Mutating a minibinder against an isochorismatase-like domain

An isoleucine on a target strand lay at the heart of this site, offering the binder both its backbone and its side chain. The target was an isochorismatase-like domain-containing protein, and the binder an 88-residue miniprotein. All structures and binding effects here were computed, not measured at the bench.

Target sequence: MKHFPNSFRETGLKALLDEQSIEEVVIIGAMSHMCIDATSRAASDFGYKTTIIHDACATMDLEFEGATVPASQVHATIMAALAFAYGTVTTTEHYIG

Starting binder: ENPSSRRKKLVLIVIGDDFIKFIDRDELKRMARRMFEVIEYLSRKYRDSGAAFYFVFFDPDDDSDYDSGFYDNFDAVRKFIEFFKEFL

Modelled complex:
């Protein structure tokens, strides 16, 4: 069971991956700004080759200081940040080829 | 021989959470279609060995109905269908 946005935090996932000698992590799902973001950064920080398939991710509108940040802008910002220094951000089409 | 050629090389981490109900419905449908394509692709590509599938759900409340864990290729597709039918 997962109680934090970071899928590695207090879940035993790291130990399971090490037992299998996993070298690459591919991440899909929700939400782009929360669990996807936290898990992707953790996977990269642990040294896994990290891939995020961004069109297999989604998120919601956010509010900040009374302003709505549209989900599309939230998503694009997070994916750009991850692509900057953490992993490969790609599409389903390019990943499948 | 080369032991690394027999190990699982990658894991697909499939993440859900209780907040998906706040995501636009059309966006959820698009996400689900793409997730399924990725899961099916990897289950076929790594039919014999080489991929693991880890499903995990974020739930700040104690909701024990959702499983996290590794699944093989057959179970990964079935688990995805079960999960997303309940949320979509």
């Amino acid at each position: 069971m997962k109680h934090f946005p970071n899928s590695f935090r207090e879940t035993g996932l790291k130990a399971l991956l090490d037992e299998q000698s996993i070298e690459e992590v591919v991440i899909i799902g929700a939400m782009s700004h929360m669990c996807i973001d936290a898990t992707s950064r953790a996977a990269s920080d642990f040294g896994y080759k990290t891939t995020i398939i961004h069109d297999a991710c989604a998120t919601m509108d956010l509010e900040f200081e009374g302003a709505t940040v549209p989900a599309s802008q939230v998503h694009a910002t997070i994916m750009a940040a991850l692509a900057f220094a953490y992993g490969t951000v790609t599409t389903t089409e390019h990943y499948i080829g | 021989e080369n032991p690394s050629s027999r190990r699982k090389k990658l894991v697909l981490i499939v993440i859900g959470d209780d907040f998906i109900k706040f995501i636009d419905r059309d966006e959820l449908k698009r996400m689900a279609r793409r997730m399924f394509e990725v899961i099916e692709y990897l289950s076929r590509k790594y039919r014999d060995s080489g991929a693991a599938f880890y499903f995990v759900f974020f739930d700040p409340d104690d909701d024990s109905d959702y499983d996290s864990g590794f699944y093989d290729n057959f179970d990964a597709v079935r688990k995805f269908i079960e999960f997303f039918k309940e949320f979509l």

The binder's first strand, from about Lys9 to Ile15, paired with target Glu23 to Ala30, a stretch including that isoleucine, Ile28. Its first helix and the following loop met target Met31 and Ala58 to Met60, its second helix reached from target Asp55 to Tyr95, and its second strand faced the target's N-terminal region. Each mutant was made from the template, the best design so far.

With isoleucine 15 to valine, phenylalanine 19 to proline and phenylalanine 58 to methionine, the binder was predicted to rank below the template. Binder Val15 kept its strand pairing but lost target Ile36 and Thr39, while Pro19 in the first helix lost target Met34. On the second strand, Met58 gave up nearly all the ring's packing. Reduced hydrophobic contact was a plausible cause.

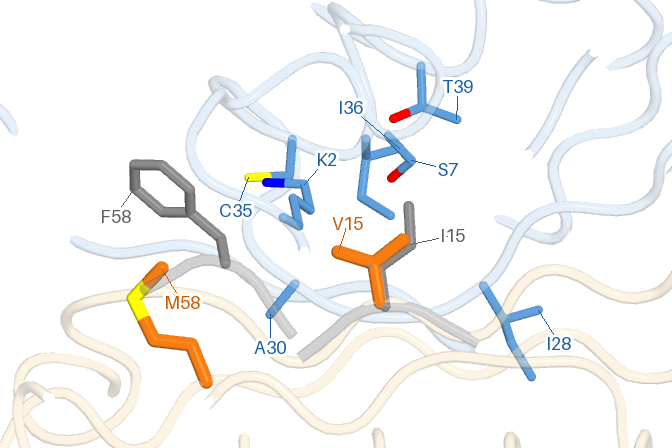
Isoleucine 15 to valine and phenylalanine 58 to methionine, old side chains gray and new orange, with target Lys2, Cys35, Ile36 and Thr39 in blue. Only one of the repeated predictions is pictured each time, with dashes for its possible hydrogen bonds; some don't hold up in repeat predictions, and the text doesn't count them.

As for tyrosine 54 to arginine, phenylalanine 70 to serine and tyrosine 71 to lysine, this mutant was modelled to bind more tightly, and became the template. Second-strand position 54 moved from target Leu13 to Leu16. In the binder's loop, position 70 lost target Leu16 and Leu17, and position 71 had no settled partner before or after. The contacts did not readily explain the gain.

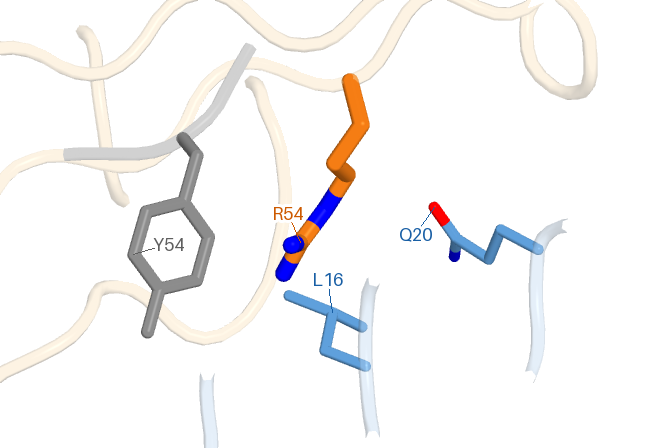
Tyrosine 54 to arginine, the old binder overlaid on the new pose, with target Leu16 and Gln20.

Introducing lysine 9 to histidine, isoleucine 23 to serine and arginine 54 to asparagine gave a steep decline in predicted binding. Binder His9 preserved the lysine's contacts, but Asn54 left target Leu16, and Ser23 let go of target Met31, Ala58 and Thr59. Serine was probably too small and polar for that patch.

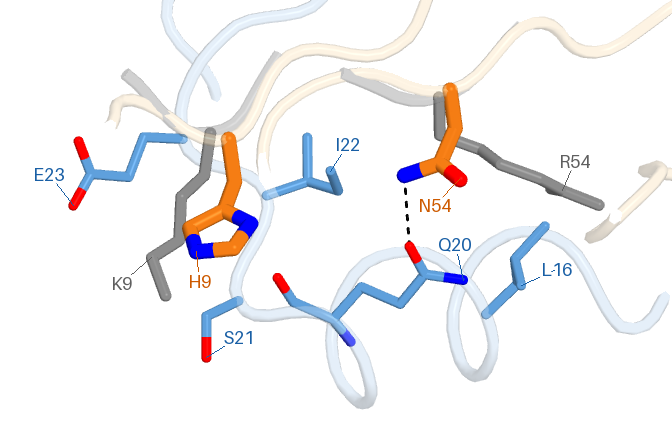
Lysine 9 to histidine and arginine 54 to asparagine, with target Leu16 and Gln20 to Glu23.

With isoleucine 15 to phenylalanine, the binder likely ranked alongside the template, which was kept. The ring retained target Cys35, Ile36 and Thr39 and reached Ser7, but the backbone hydrogen bond to target Ala30 disappeared. Gain and loss may have cancelled.

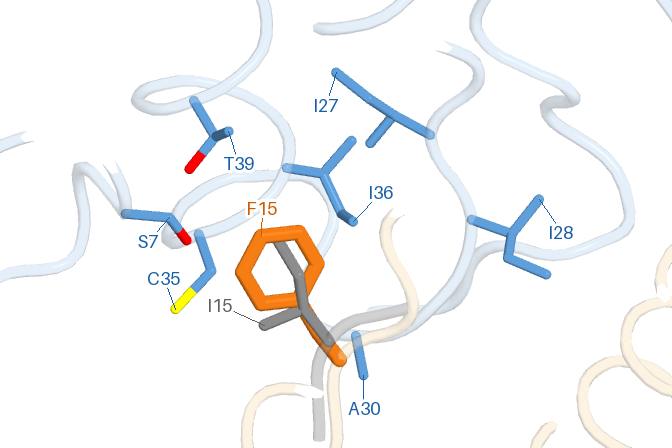
Isoleucine 15 to phenylalanine, with target Ser7, Ala30, Cys35, Ile36 and Thr39.

For aspartate 17 to leucine, phenylalanine 22 to leucine and arginine 54 to methionine, the prediction was looser binding. The binder's loop aspartate had rested against target Ala30 and Met31, whereas leucine, though greasier, found no lasting partner. Binder Met54 also disengaged, while Leu22 still met target Met60. Either loss could have mattered.

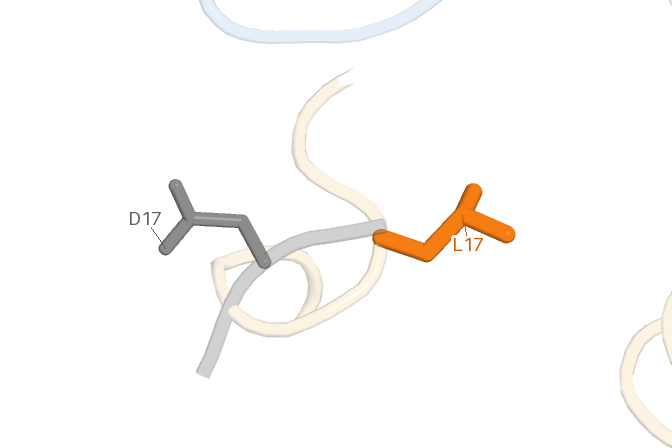
Aspartate 17 to leucine, the old binder overlaid on the new pose, with no target residue near enough to draw.

Putting in leucine 10 to methionine, leucine 12 to phenylalanine and methionine 31 to leucine lowered computed binding. Both first-strand positions kept their partners. In the second helix, binder Leu31 held target Ala56 to Ala58 but lost Gly29 and Ala30, suggesting that methionine's longer, unbranched chain bridged the two segments better.

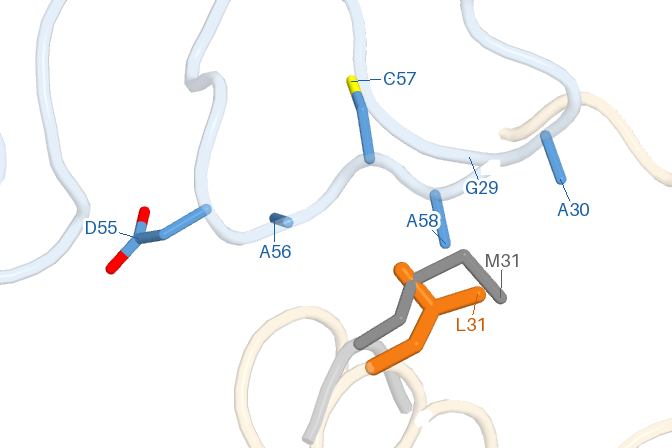
Binder methionine 31 to leucine, with target Gly29, Ala30 and Asp55 to Ala58.

With arginine 34 to leucine, leucine 42 to tyrosine and arginine 54 to leucine, the binder was expected to rank far below the template. In the second helix, Leu34 kept the arginine's packing but could not form its salt bridge to target Asp55. Binder Leu54 lost target Leu16 too. A new hydrogen bond from binder Tyr42 to target Tyr95 apparently could not compensate.

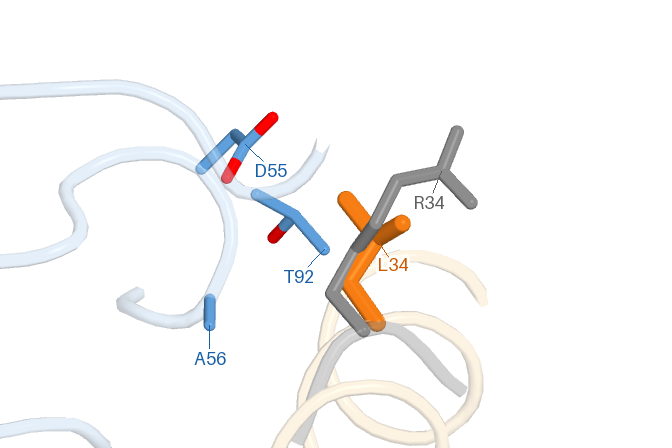
Arginine 34 to leucine, with target Asp55, Ala56 and Thr92.

As for aspartate 62 to glutamate, modelled binding was weaker. The longer loop side chain settled against target Met1, which aspartate had only grazed. Meanwhile binder Phe58 exchanged target Ser7 and Leu13 for His3, so the cost may have been indirect.

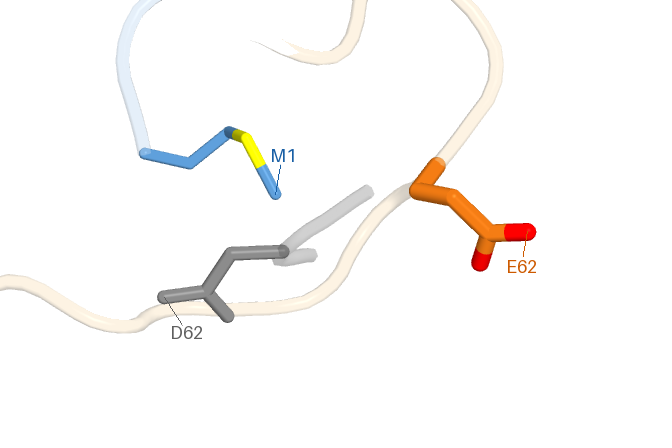
Aspartate 62 to glutamate, the old binder overlaid on the new pose, with target Met1.

Introducing leucine 10 to aspartate, valine 11 to glutamate and glutamate 27 to aspartate reduced predicted binding. Binder Glu11 sat near the like charge of target Glu24, and binder positions 9 and 11 lost their backbone pairing. Position 27, in the second helix, stayed peripheral. The acids seemed to have unzipped this end of the shared sheet.

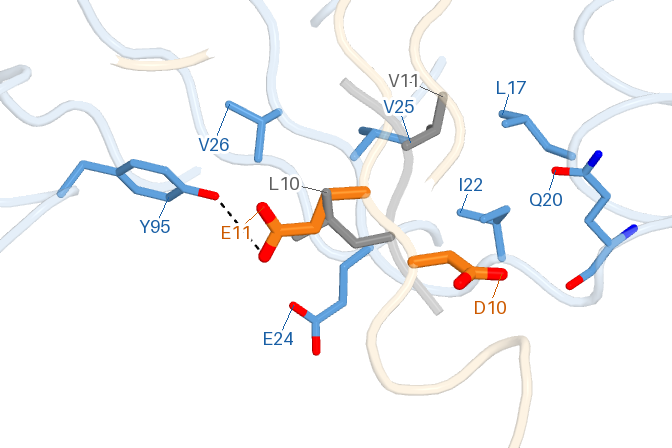
Valine 11 to glutamate and leucine 10 to aspartate, with target Ile22, Glu24, Val26 and Tyr95.

With phenylalanine 58 to leucine, the binder fell far below the template in predicted binding. The ring had lain against target Ser7 and Leu13, whereas leucine merely brushed His3, Phe4 and Cys35. Methionine had also packed poorly here, so a broad aromatic face probably mattered more than hydrophobicity alone.

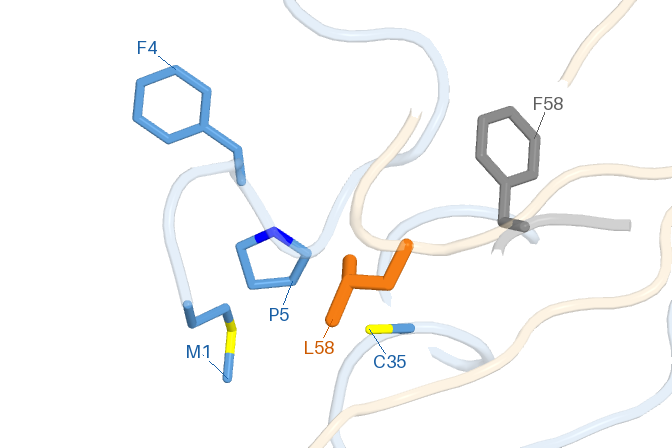
Phenylalanine 58 to leucine, the old binder overlaid on the new pose, with target Met1, Phe4, Pro5 and Cys35.

For phenylalanine 22 to asparagine, computed binding was much like that of the template, which stayed. Both side chains touched target Met60 from the first helix, so this ring appeared dispensable.

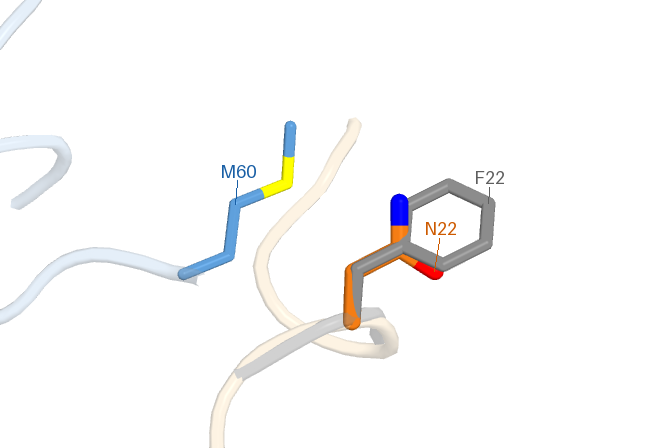
Phenylalanine 22 to asparagine, with target Met60.

Changing isoleucine 23 to asparagine brought a large drop in predicted binding. This loop position lost target Met31, Ala58 and Thr59, and binder Arg30 lost its hydrogen bond to the target Asp55 backbone. The serine mutant had shown the same losses, suggesting that isoleucine anchored this region hydrophobically.

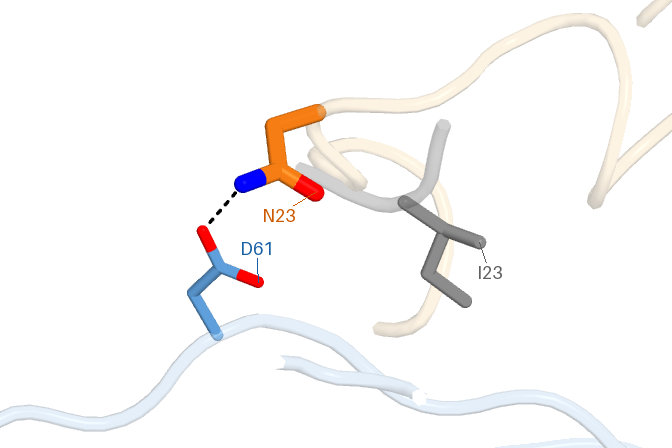
Isoleucine 23 to asparagine, the old binder overlaid on the new pose, with target Asp61.

With aspartate 17 to isoleucine, methionine 31 to isoleucine and tyrosine 66 to phenylalanine, the binder was predicted to rank below the template. Like the earlier leucines, binder Ile17 disengaged and Ile31 fell short of target Gly29 and Ala30. In a binder loop, Phe66 gained packing against target Gly12, Leu13 and Leu16, seemingly too little to offset this.

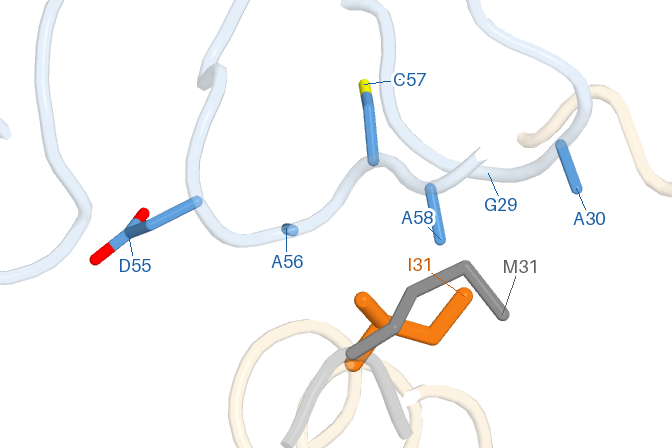
Binder methionine 31 to isoleucine, with target Gly29, Ala30 and Asp55 to Ala58.

As for valine 11 to leucine, valine 14 to alanine and tyrosine 66 to tryptophan, modelled binding was about unchanged, and the template stood. Binder Leu11 lost target Val25 but kept its backbone pairing, Ala14 still met target Ile28, and Trp66 only skimmed the surface. The strand seemed tolerant of these nonpolar swaps.

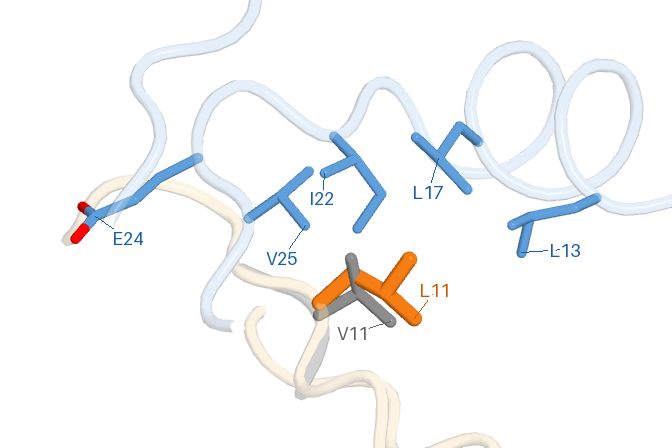
Valine 11 to leucine, with target Leu17, Ile22, Glu24 and Val25.

Introducing valine 11 to alanine improved predicted binding, and this mutant became the template. Alanine kept the backbone pairing and target Ile22 while giving up Leu17 and Val25. Elsewhere, binder Arg6 gained a salt bridge to target Glu23, and binder Arg54 a hydrogen bond to target Gln20. The smaller side chain may have let the chains settle into these polar contacts.

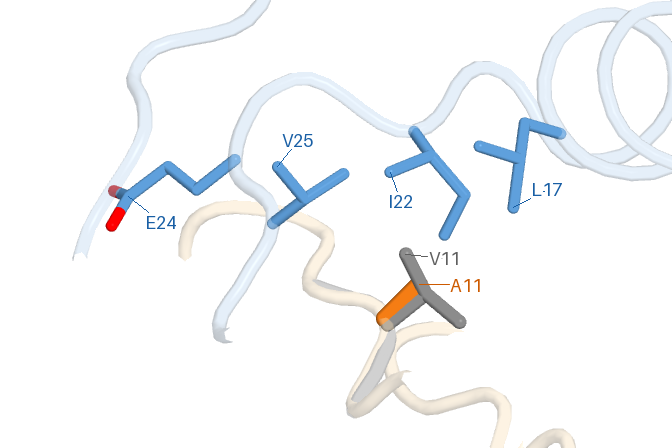
Valine 11 to alanine, with target Leu17, Ile22, Glu24 and Val25.

With isoleucine 20 to methionine, the binder likely ranked level with the template, which was retained. This first-helix position went from grazing target Ala30 to resting on it, perhaps burying too little extra surface to matter.

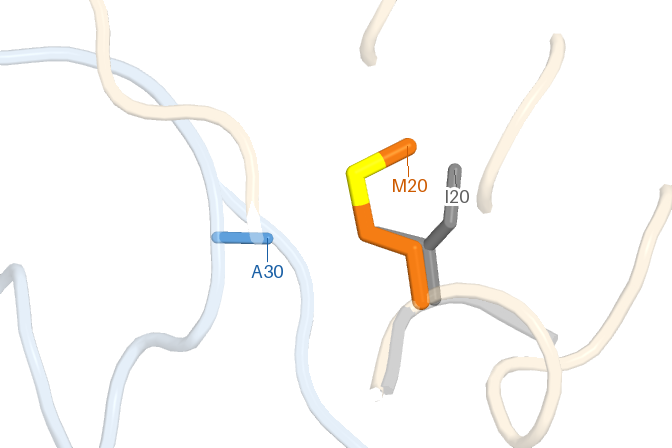
Isoleucine 20 to methionine, with target Ala30.

For valine 38 to isoleucine, aspartate 62 to glycine and serine 64 to isoleucine, the prediction was much looser binding. In the second helix, Ile38 kept target Ile53 but traded Ile28 for Thr92, while both loop positions remained marginal. Binder Arg6 lost its salt bridge. Crowding under the helix or an altered loop could have been responsible.

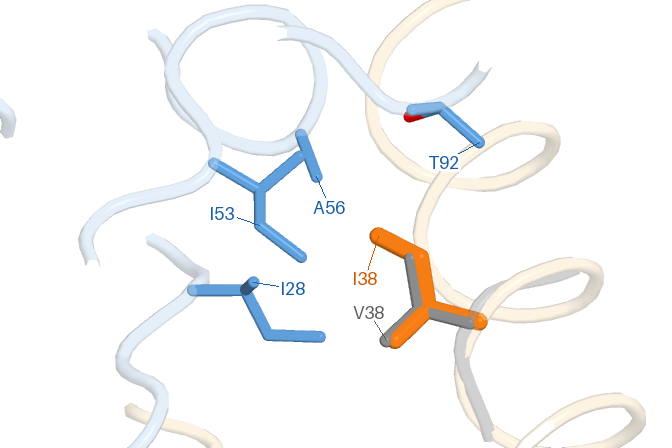
Valine 38 to isoleucine, with target Ile28, Ile53, Ala56 and Thr92.

The best design overall carried valine 11 to alanine, tyrosine 54 to arginine, phenylalanine 70 to serine and tyrosine 71 to lysine. It was predicted to bind better than the start, with a confidently modelled interface.

Final binder: ENPSSRRKKLALIVIGDDFIKFIDRDELKRMARRMFEVIEYLSRKYRDSGAAFRFVFFDPDDDSDYDSGSKDNFDAVRKFIEFFKEFL

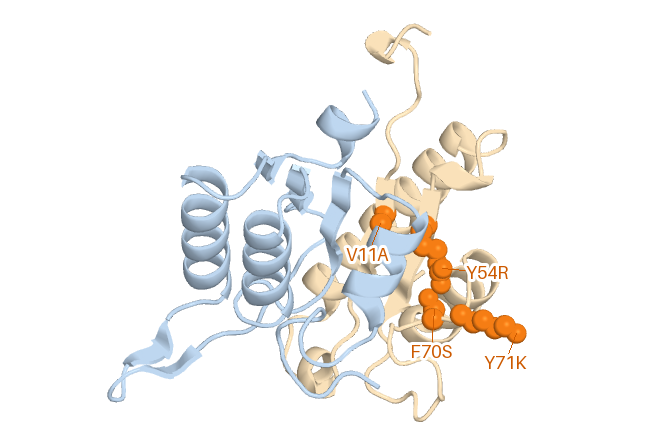
The final complex, target pale blue and binder pale orange, with side chains that differ from the start as orange spheres.

The predictions favored a binder strand paired along target Glu23 to Ala30, with a small nonpolar residue at binder position 11 and a bulky hydrophobe at 15. Single mutations argued most clearly for keeping the binder's aromatic Phe58 and hydrophobic Ile23, while positions 20 and 22 tolerated the changes tried. Combined mutations suggested, less firmly, keeping binder Asp17, the long Met31, Arg34 opposite target Asp55, Val38 over target Ile28, and Arg54 beside target Leu16 and Gln20. The predictions disfavored acids at binder positions 10 and 11, glutamate at 62, polar residues at 23 and loss of the ring at 58.